Client: The target is the divalent-cation tolerance protein CutA from Leptospira.

Target sequence: MASEEILVFTTISDRDMAEEHISEMLEQGIIISGTIFPEVELVYLWEGKITVDTENKILLKTTADKYDAIETYIQKRHPYIAPEIIRMDVSFGSPAYKAFVADKIKKNS

Starting nanobody, numbered sequentially along the chain: QLQLVESGGGLVQAGGSMRLSCAASRNIRYYRVGWHRQAPGKQRELVAKIVGKRTKYADSVKGRFTISRDNTKNTVYLQMNSLKVEDTAVYYCAAKLEPFIPDYWGQGTQVTVSS

Predicted structure:
């Protein structure tokens, strides 16, 4: 049974580490691709003040059966105590793209 | 559990240079580290920040101050050149690993620039 397509978001302050993590996960065959949104601003309230931190946001494209491996990898390698690891299930995608993703994951495993 | 100790402050003549050090009690390679300053009667302000390989400076110090990091010594530096009397302040080192947590702060080091 083919695994559902998912997106996994994470963030990290060090861009070199983001590149390294994506490369290692590609080599392990647990992701199809990683997209780095570099030097984005995270804006939030902290102790009543607007706070801005710079992050690199990372989007990983994969299938649901790879999620546990990705979470394990990130928790082992990520320097944060509580790194962002957010899974989003893809409820719809073009048939051609969904077929492409399934094929790439099968060939990489 | 992270401790930060500033050093290198003191008295310097205007136009002079001074280097501040922020020594950390543990590895701070992936921390967001910043120098802040507070002049008498003023609010504390960010002076310089280093995150990964990226640096950011307050407009008032651009071109004169340089923040750098030596991960082998767990130390962050602030090189201050072309010092002005208005740079007189207590300088604080602050660090945090990730968003949504409080900064760890040092006790501060006094910098006094005389004319």
């Amino acid at each position: 049974m083919a695994s559902e397509e998912i997106l996994v978001f994470t963030t990290i302050s060090d861009r070199d580490m983001a590149e390294e993590h994506i490369s290692e996960m590609l080599e392990q065959g647990i992701i199809i691709s990683g997209t780095i949104f570099p030097e984005v601003e995270l804006v939030y309230l902290w102790e009543g003040k607007i706070t801005v931190d710079t992050e690199n946001k990372i989007l990983l494209k994969t299938t649901a059966d790879k999620y546990d491996a990705i979470e394990t990898y990130i928790q082992k390698r990520h320097p944060y105590i509580a790194p962002e690891i957010i899974r989003m299930d893809v409820s719809f995608g073009s048939p051609a793209y969904k077929a492409f993703v399934a094929d790439k994951i099968k060939k990489n495993s | 559990q992270l401790q930060l100790v500033e050093s290198g402050g003191g008295l310097v003549q205007a136009g002079g240079s001074m280097r501040l050090s922020c020594a950390a009690s543990r590895n701070i390679r992936y921390y967001r580290v910043g120098w802040h300053r507070q002049a008498p009667g003023k609010q504390r302000e960010l002076v310089a920040k280093i995150v990964g390989k990226r640096t950011k400076y307050a407009d008032s110090v651009k071109g004169r101050f340089t923040i750098s990091r030596d991960n082998t010594k767990n130390t962050v530096y602030l090189q201050m050149n072309s010092l002005k009397v208005e740079d007189t302040a207590v300088y604080y080192c602050a660090a945090k690993l990730e968003p949504f947590i409080p900064d760890y702060w040092g006790q501060g080091t006094q910098v006094t620039v005389s004319s």

Consultant: All structures and effects on binding here are computed rather than measured, so they may be mistaken.

Client: The first mutant has Phe100→Pro and Ile101→Thr in the binder's CDR3. Phe100 rests against the target's Tyr44 and makes a backbone hydrogen bond to it, while Ile101 grazes the target's Trp46. What happens?

Consultant: The pair is predicted to be strongly deleterious, so the starting design remains the current lead. No reliable binding pose emerges. Proline lacks an amide hydrogen and restricts the backbone, which may disrupt the Tyr44 bond, though the threonine could contribute.

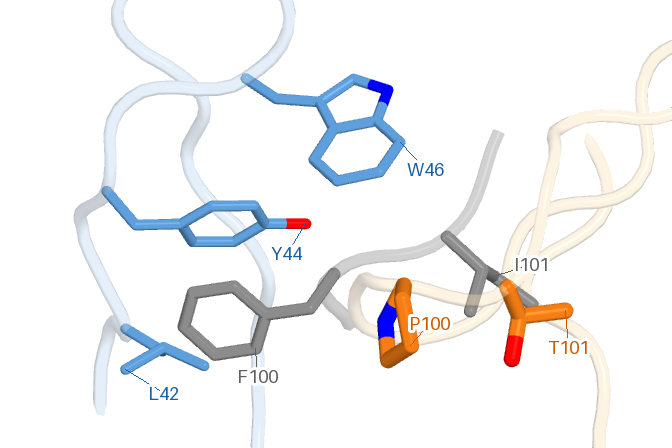
Phe100→Pro and Ile101→Thr are laid onto the earlier design's pose, with old side chains gray, new ones orange and target residues Leu42, Tyr44 and Trp46 blue. Only one of the repeated predictions is pictured each time, with dashes for its possible hydrogen bonds; only those that persist from model to model count as bonds in the text.

Client: What about Lys53→Gln in CDR2 with Glu98→Gln in CDR3? Lys53 forms a salt bridge with the target's Asp16. Glu98 lies against the target's Tyr80 and Ile81 and hydrogen-bonds to the backbone of Ile81 and Ala82.

Consultant: This mutant is predicted to be beneficial and becomes the current lead. Gln53 hydrogen-bonds to the target's Asp14 and Arg15 backbone, while Gln98 keeps the Tyr80 contact and the backbone bonds. The binder's Arg29 and Arg32 gain salt bridges to the target's Asp14 and Asp53, respectively. Neutral amides may suit these backbone partners, but neither swap can be credited alone.

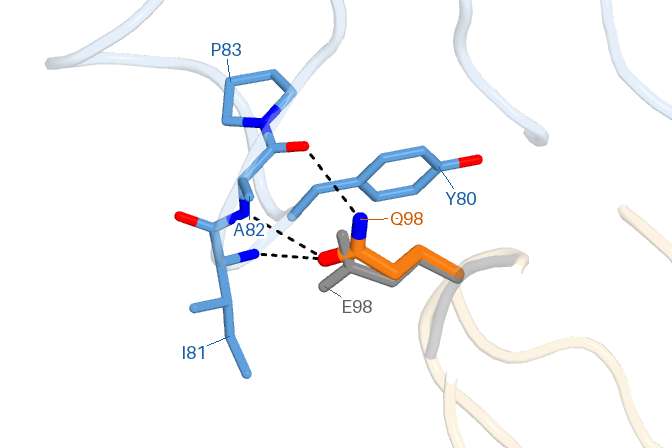
Glu98→Gln is shown with target residues Tyr80, Ile81, Ala82 and Pro83.

Client: How do Tyr30→Arg in CDR1 and Gly52→Ala in CDR2 fare? Tyr30 sits against the target's Asp14, Met17 and Pro79, with a backbone hydrogen bond to Ser13. Gly52 only brushes Ser13 and Asp14.

Consultant: They are predicted to be strongly deleterious and are dropped. Arg30 still touches Met17 and Pro79 but loses Asp14 and the Ser13 bond, while Ala52 meets Asp14. Arginine may fill this patch less well than a ring, or the added methyl may crowd the target's loop.

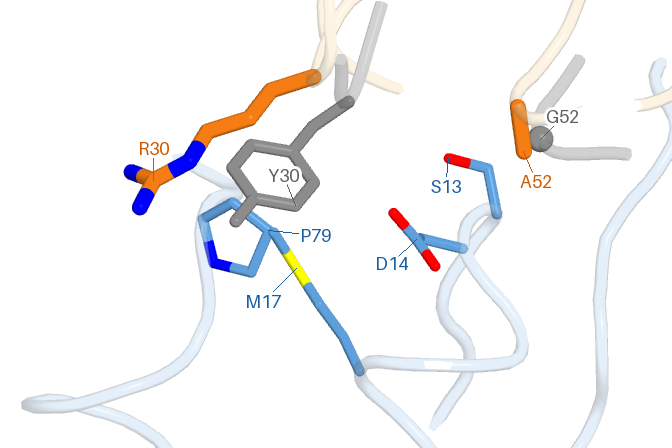
Tyr30→Arg and Gly52→Ala appear beside target residues Ser13, Asp14, Met17 and Pro79.

Client: And Arg29→Leu alone? That CDR1 arginine pairs with the target's Asp14.

Consultant: The swap is predicted to be deleterious, so arginine stays. Leu29 finds no lasting contact, and the binder's Arg32 and Lys49 lose their salt bridges to the target's Asp53. Removing a positive charge beside an acidic loop is the likely cost.

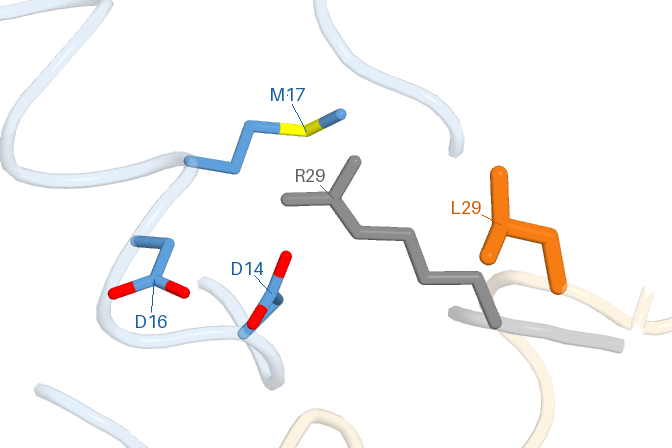
Arg29→Leu is drawn with target residues Asp14, Asp16 and Met17.

Client: Phe100→Tyr adds a hydroxyl. In the current lead, Phe100 contacts the target's Leu42 and Tyr44, with the backbone bond to Tyr44. Does it matter?

Consultant: It is predicted to be roughly neutral, and the current lead stands. Tyr100 makes the same contacts, suggesting that the hydroxyl has little to offer here.

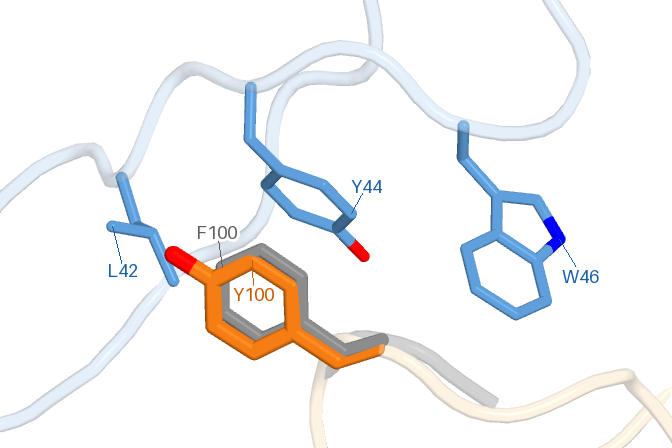
Phe100→Tyr is shown near target residues Leu42, Tyr44 and Trp46.

Client: What of Gly52→Lys with Lys56→Ala, both in CDR2? Gly52 skims the target's Ser13 and Asp14, and Lys56 forms a salt bridge with its Glu41.

Consultant: This combination is predicted to be deleterious and is set aside. Lys52 forms salt bridges with the target's Asp14 and Asp16, but Ala56 has no stable partner. The binder also loses Arg29's bridge to Asp14 and Tyr30's bond to Ser13. The new lysine may be displacing useful interactions as it makes its own.

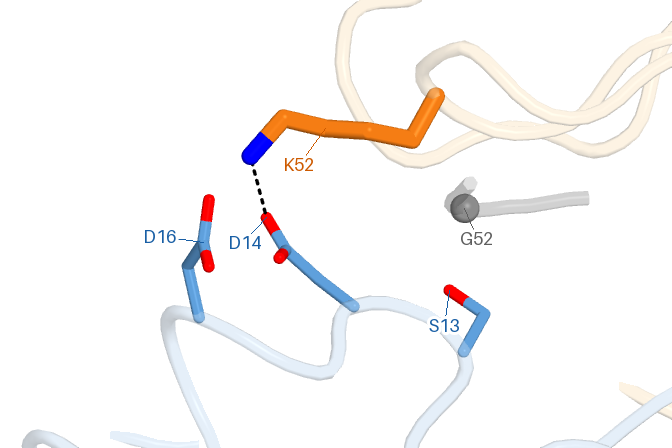
Gly52→Lys appears with target residues Ser13, Asp14 and Asp16.

Client: Consider Arg29→Glu with Leu97→Gln. Arg29 pairs with the target's Asp14, and Leu97 in CDR3 leans on the target's Tyr80 and Ile81.

Consultant: Together they are predicted to be strongly deleterious, and neither is kept. The binder cannot be placed with confidence, so its new contacts are unknown. Plausibly, glutamate repels Asp14 while glutamine weakens a hydrophobic contact.

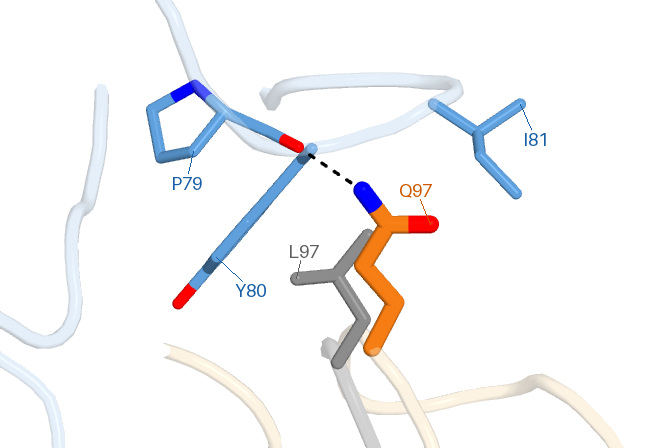
Leu97→Gln is drawn beside target residues Pro79, Tyr80 and Ile81.

Client: What does Arg29→Gly do, removing the side chain that reaches the target's Asp14?

Consultant: That is predicted to be deleterious, leaving the current lead in place. Gly29 makes no persistent contact, and the binder's Arg32 and Lys49 again lose their bridges to the target's Asp53. Since leucine and glycine fare alike, the missing arginine probably matters more than what replaces it.

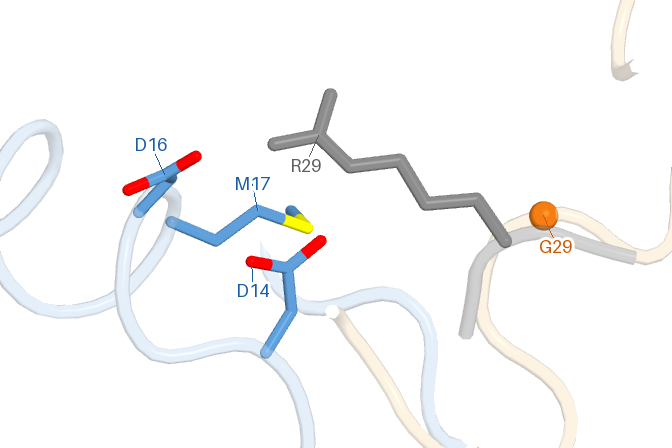
Arg29→Gly is shown with target residues Asp14, Asp16 and Met17.

Client: Tyr30→Phe takes the hydroxyl off the ring that lies against the target's Asp14, Met17 and Pro79, next to the backbone bond to Ser13. How does it compare?

Consultant: The change is predicted to be beneficial, and Phe30 joins the current lead. Its contacts match tyrosine's, so they do not explain the gain. Perhaps a less polar ring better suits methionine and proline.

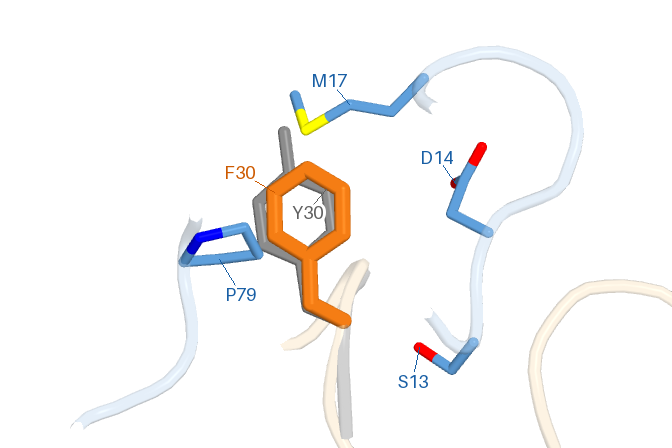
Tyr30→Phe appears among target residues Ser13, Asp14, Met17 and Pro79.

Client: Next come Lys56→Gln and Phe100→Lys. Lys56 now only grazes the target's Glu41, Val52 and Thr54. Phe100 still contacts the target's Leu42 and Tyr44 and makes its backbone bond.

Consultant: Both are carried forward, because the mutant is predicted to be beneficial. Gln56 just brushes Thr54. Lys100 gives up Leu42 but keeps the packing and backbone bond with Tyr44, and the binder's Pro99 gains contact with the target's Asp53. A ring thus seems unnecessary at position 100, although which swap helps, and why, is unclear.

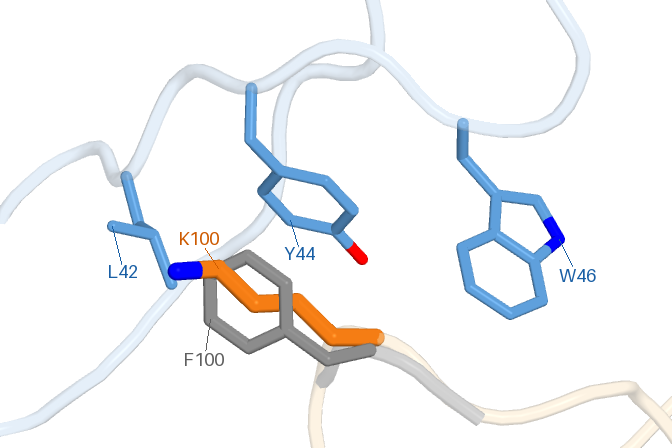
Phe100→Lys is drawn with target residues Leu42, Tyr44 and Trp46.

Client: What about Phe30→Tyr with Lys96→Arg? Phe30 bonds to the target's Ser13 and touches its Asp14, Met17 and Pro79. Lys96 in CDR3 hydrogen-bonds to the target's Tyr44.

Consultant: The effect is predicted to be strongly deleterious, so neither stays. Tyr30 retains only Met17 and Pro79, and Arg96 trades the Tyr44 bond for a salt bridge with the target's Asp53. Restoring tyrosine undoes an earlier gain, and the bulkier arginine may also shift how the binder sits.

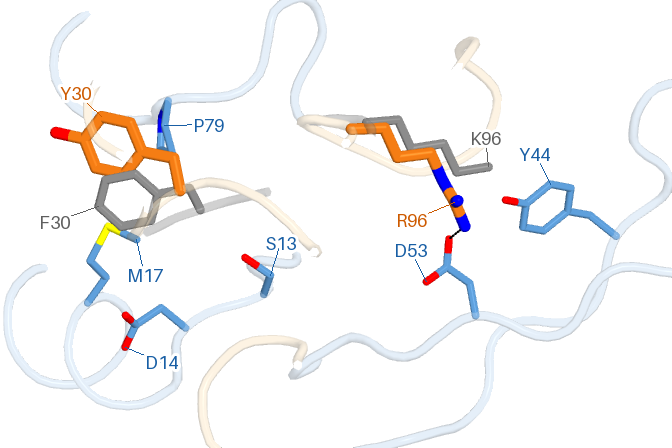
Phe30→Tyr and Lys96→Arg are shown with target residues Ser13, Asp14, Met17, Tyr44, Asp53 and Pro79.

Client: And Phe30→Pro with Arg32→Ser, both in CDR1? Phe30 has those same partners. Arg32 forms salt bridges with the target's Asp53 and Glu55 and hydrogen-bonds to its Tyr80 and Thr54 backbone.

Consultant: This mutant is predicted to be strongly deleterious and is discarded. Pro30 keeps Met17 and Pro79 but loses Ser13 and Asp14, and Ser32 holds on to nothing. Serine is probably too short to replace arginine's network, and proline may distort the backbone that met Ser13.

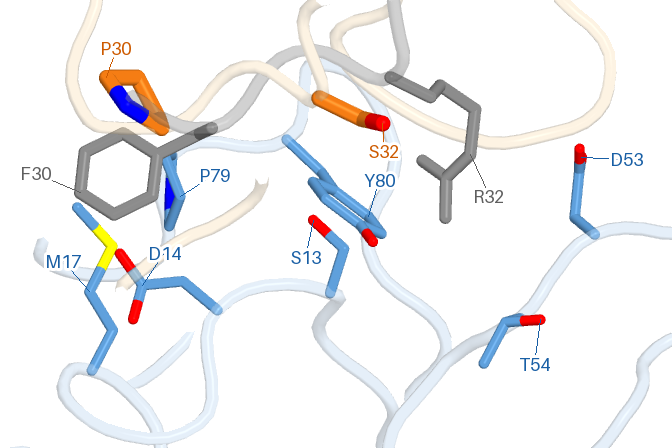
Phe30→Pro and Arg32→Ser appear with target residues Ser13, Asp14, Met17, Asp53, Thr54, Pro79 and Tyr80.

Client: How about Val51→Gln with Lys100→Leu? Val51 in CDR2 nestles against the target's Ser13 and Thr54, and Lys100 has its packing and backbone bond with the target's Tyr44.

Consultant: The current lead stays, as these swaps are predicted to be strongly deleterious. Both positions keep their contacts, and Gln51 adds a hydrogen bond to the Thr54 backbone. However, the binder's Gln53 and Arg54 lose their bonds to the target's backbone at Arg15 and Glu39. The longer glutamine may displace CDR2, but leucine's share is unknown.

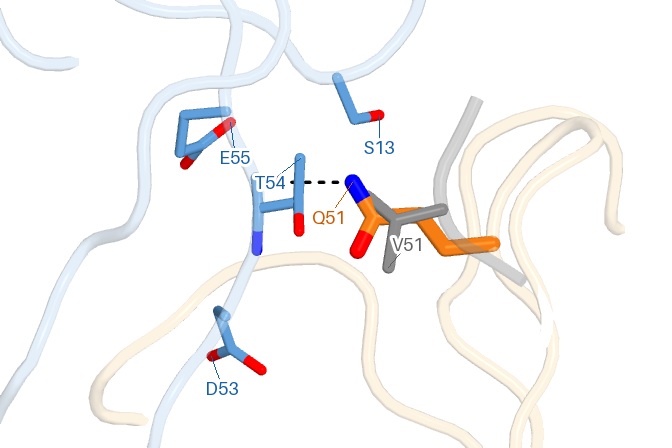
Val51→Gln is drawn beside target residues Ser13, Asp53, Thr54 and Glu55.

Client: Suppose Phe30→Tyr comes with Gln98→Met. Phe30 engages the target's Ser13, Asp14, Met17 and Pro79. Gln98 touches the target's Tyr80 and bonds to the backbone of Ile81 and Ala82.

Consultant: That pairing is predicted to be strongly deleterious and goes no further. It yields no trustworthy pose. Methionine cannot reproduce the amide's hydrogen bonds, which probably adds to the cost of returning to tyrosine.

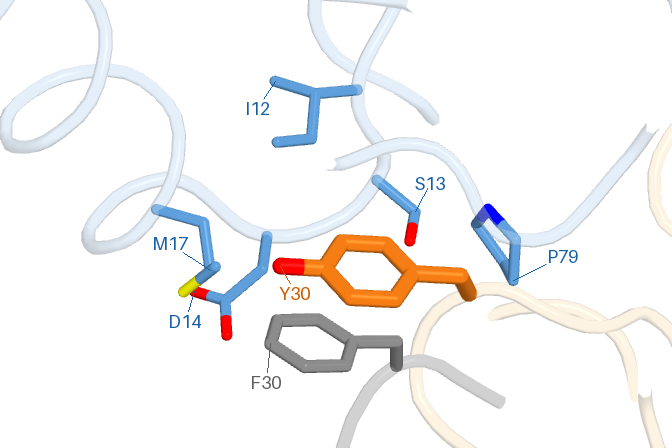
Phe30→Tyr is shown among target residues Ile12, Ser13, Asp14, Met17 and Pro79.

Client: What does Arg32→Phe do alone? The arginine links the target's Asp53, Thr54, Glu55 and Tyr80.

Consultant: It is predicted to be strongly deleterious, so Arg32 remains. Phe32 lies against the target's Ser13, Asp53 and Tyr80, but without arginine's salt bridges or hydrogen bonds. This acidic site appears to need charge and hydrogen-bond donors, which bulk cannot replace.

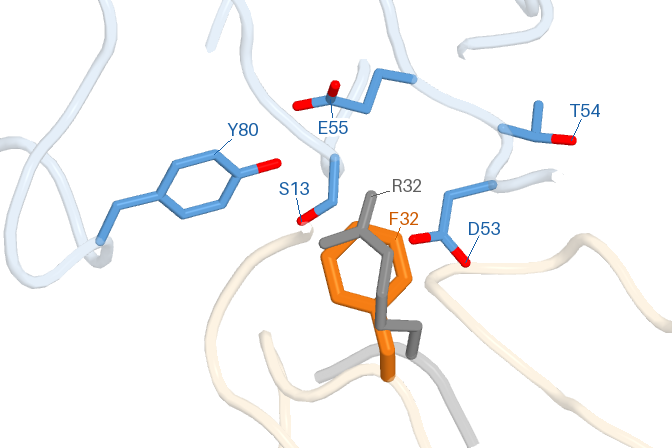
Arg32→Phe appears with target residues Ser13, Asp53, Thr54, Glu55 and Tyr80.

Client: And Gly52→Leu with Arg54→Lys in CDR2? Gly52 lightly touches the target's Ser13 and Asp14. Arg54 rests on the target's Glu39 and Thr54, bonds to the Glu39 backbone and forms a salt bridge with Glu41.

Consultant: These are predicted to be strongly deleterious and are not adopted. No dependable pose is available to inspect. Leucine may crowd the target's loop, and lysine keeps the charge but lacks arginine's broad hydrogen-bonding group.

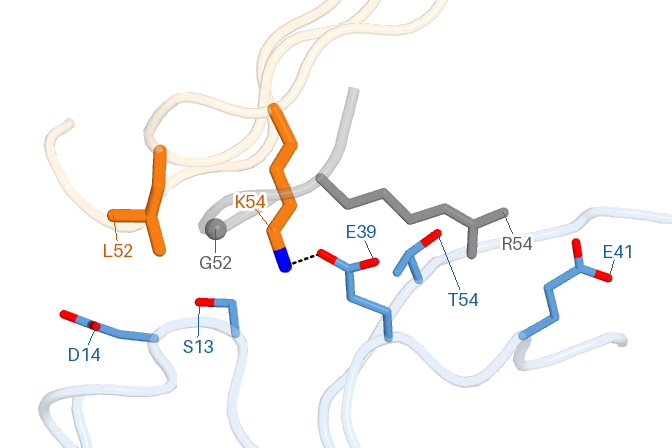
Arg54→Lys and Gly52→Leu are drawn with target residues Ser13, Asp14, Glu39, Glu41 and Thr54.

Client: What happens with Lys96→His and Ile101→Tyr? Lys96 hydrogen-bonds to the target's Tyr44, and Ile101 skims its Trp46.

Consultant: The mutant is predicted to be strongly deleterious, so the current lead holds. His96 only grazes the target's Tyr44 and Asp53, while Tyr101 settles against its Ile81. The binder's Lys49, Val51 and Gln53 also lose contacts. Histidine may be too short for the Tyr44 bond, or the new tyrosine may tilt the binder.

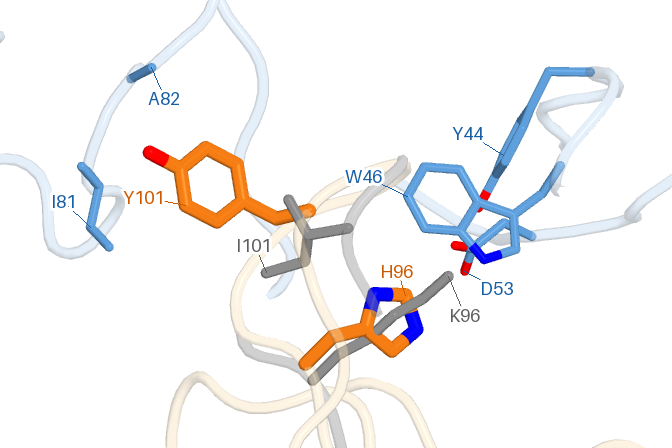
Lys96→His and Ile101→Tyr are shown with target residues Tyr44, Trp46, Asp53, Ile81 and Ala82.

Client: Which design comes out best overall?

Consultant: The one carrying Tyr30→Phe, Lys53→Gln, Lys56→Gln, Glu98→Gln and Phe100→Lys. Together these are predicted to be strongly beneficial relative to the start, with moderate confidence in the modelled interface.

Final sequence: QLQLVESGGGLVQAGGSMRLSCAASRNIRFYRVGWHRQAPGKQRELVAKIVGQRTQYADSVKGRFTISRDNTKNTVYLQMNSLKVEDTAVYYCAAKLQPKIPDYWGQGTQVTVSS

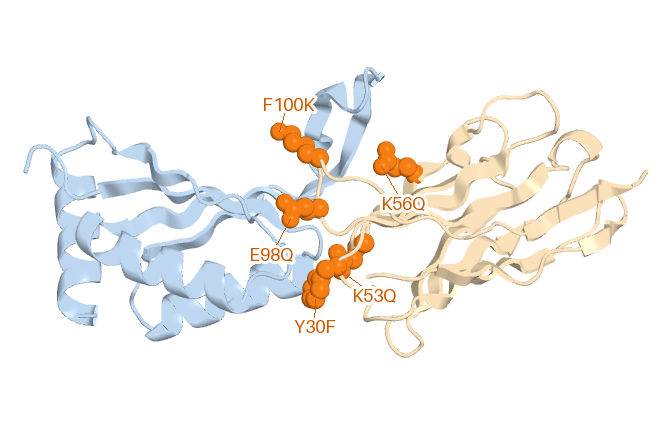
The whole final complex shows the target in pale blue and the binder in pale orange, with side chains that differ from the start as orange spheres.

Client: So what does this target want from a binder?

Consultant: The clearest preferences come from single swaps in CDR1. The predictions favor Arg29 facing the target's Asp14, Arg32 facing its Asp53 and Glu55, and a nonpolar ring, Phe30, against its Met17 and Pro79.

In CDR3, the favored design has Lys96 bonding to the target's Tyr44 and Gln98 bonding to its backbone at Ile81 and Ala82. The binder's Leu97, Pro99 and Pro102 supply nonpolar contact with the target's Tyr80, Tyr44 and Trp46, respectively. Position 100 appears to accept a ring or lysine, each keeping the backbone bond to Tyr44.

In CDR2, the predictions favor compact Val51 and Gly52, with Gln53 and Arg54 reaching the target's backbone, though that evidence comes from paired swaps.

They argue against removing either CDR1 arginine and, less certainly, against proline at 30 or 100, larger residues at 51 or 52, and a nonpolar side chain at 98. They also discourage gaining a new salt bridge at the expense of existing hydrogen bonds.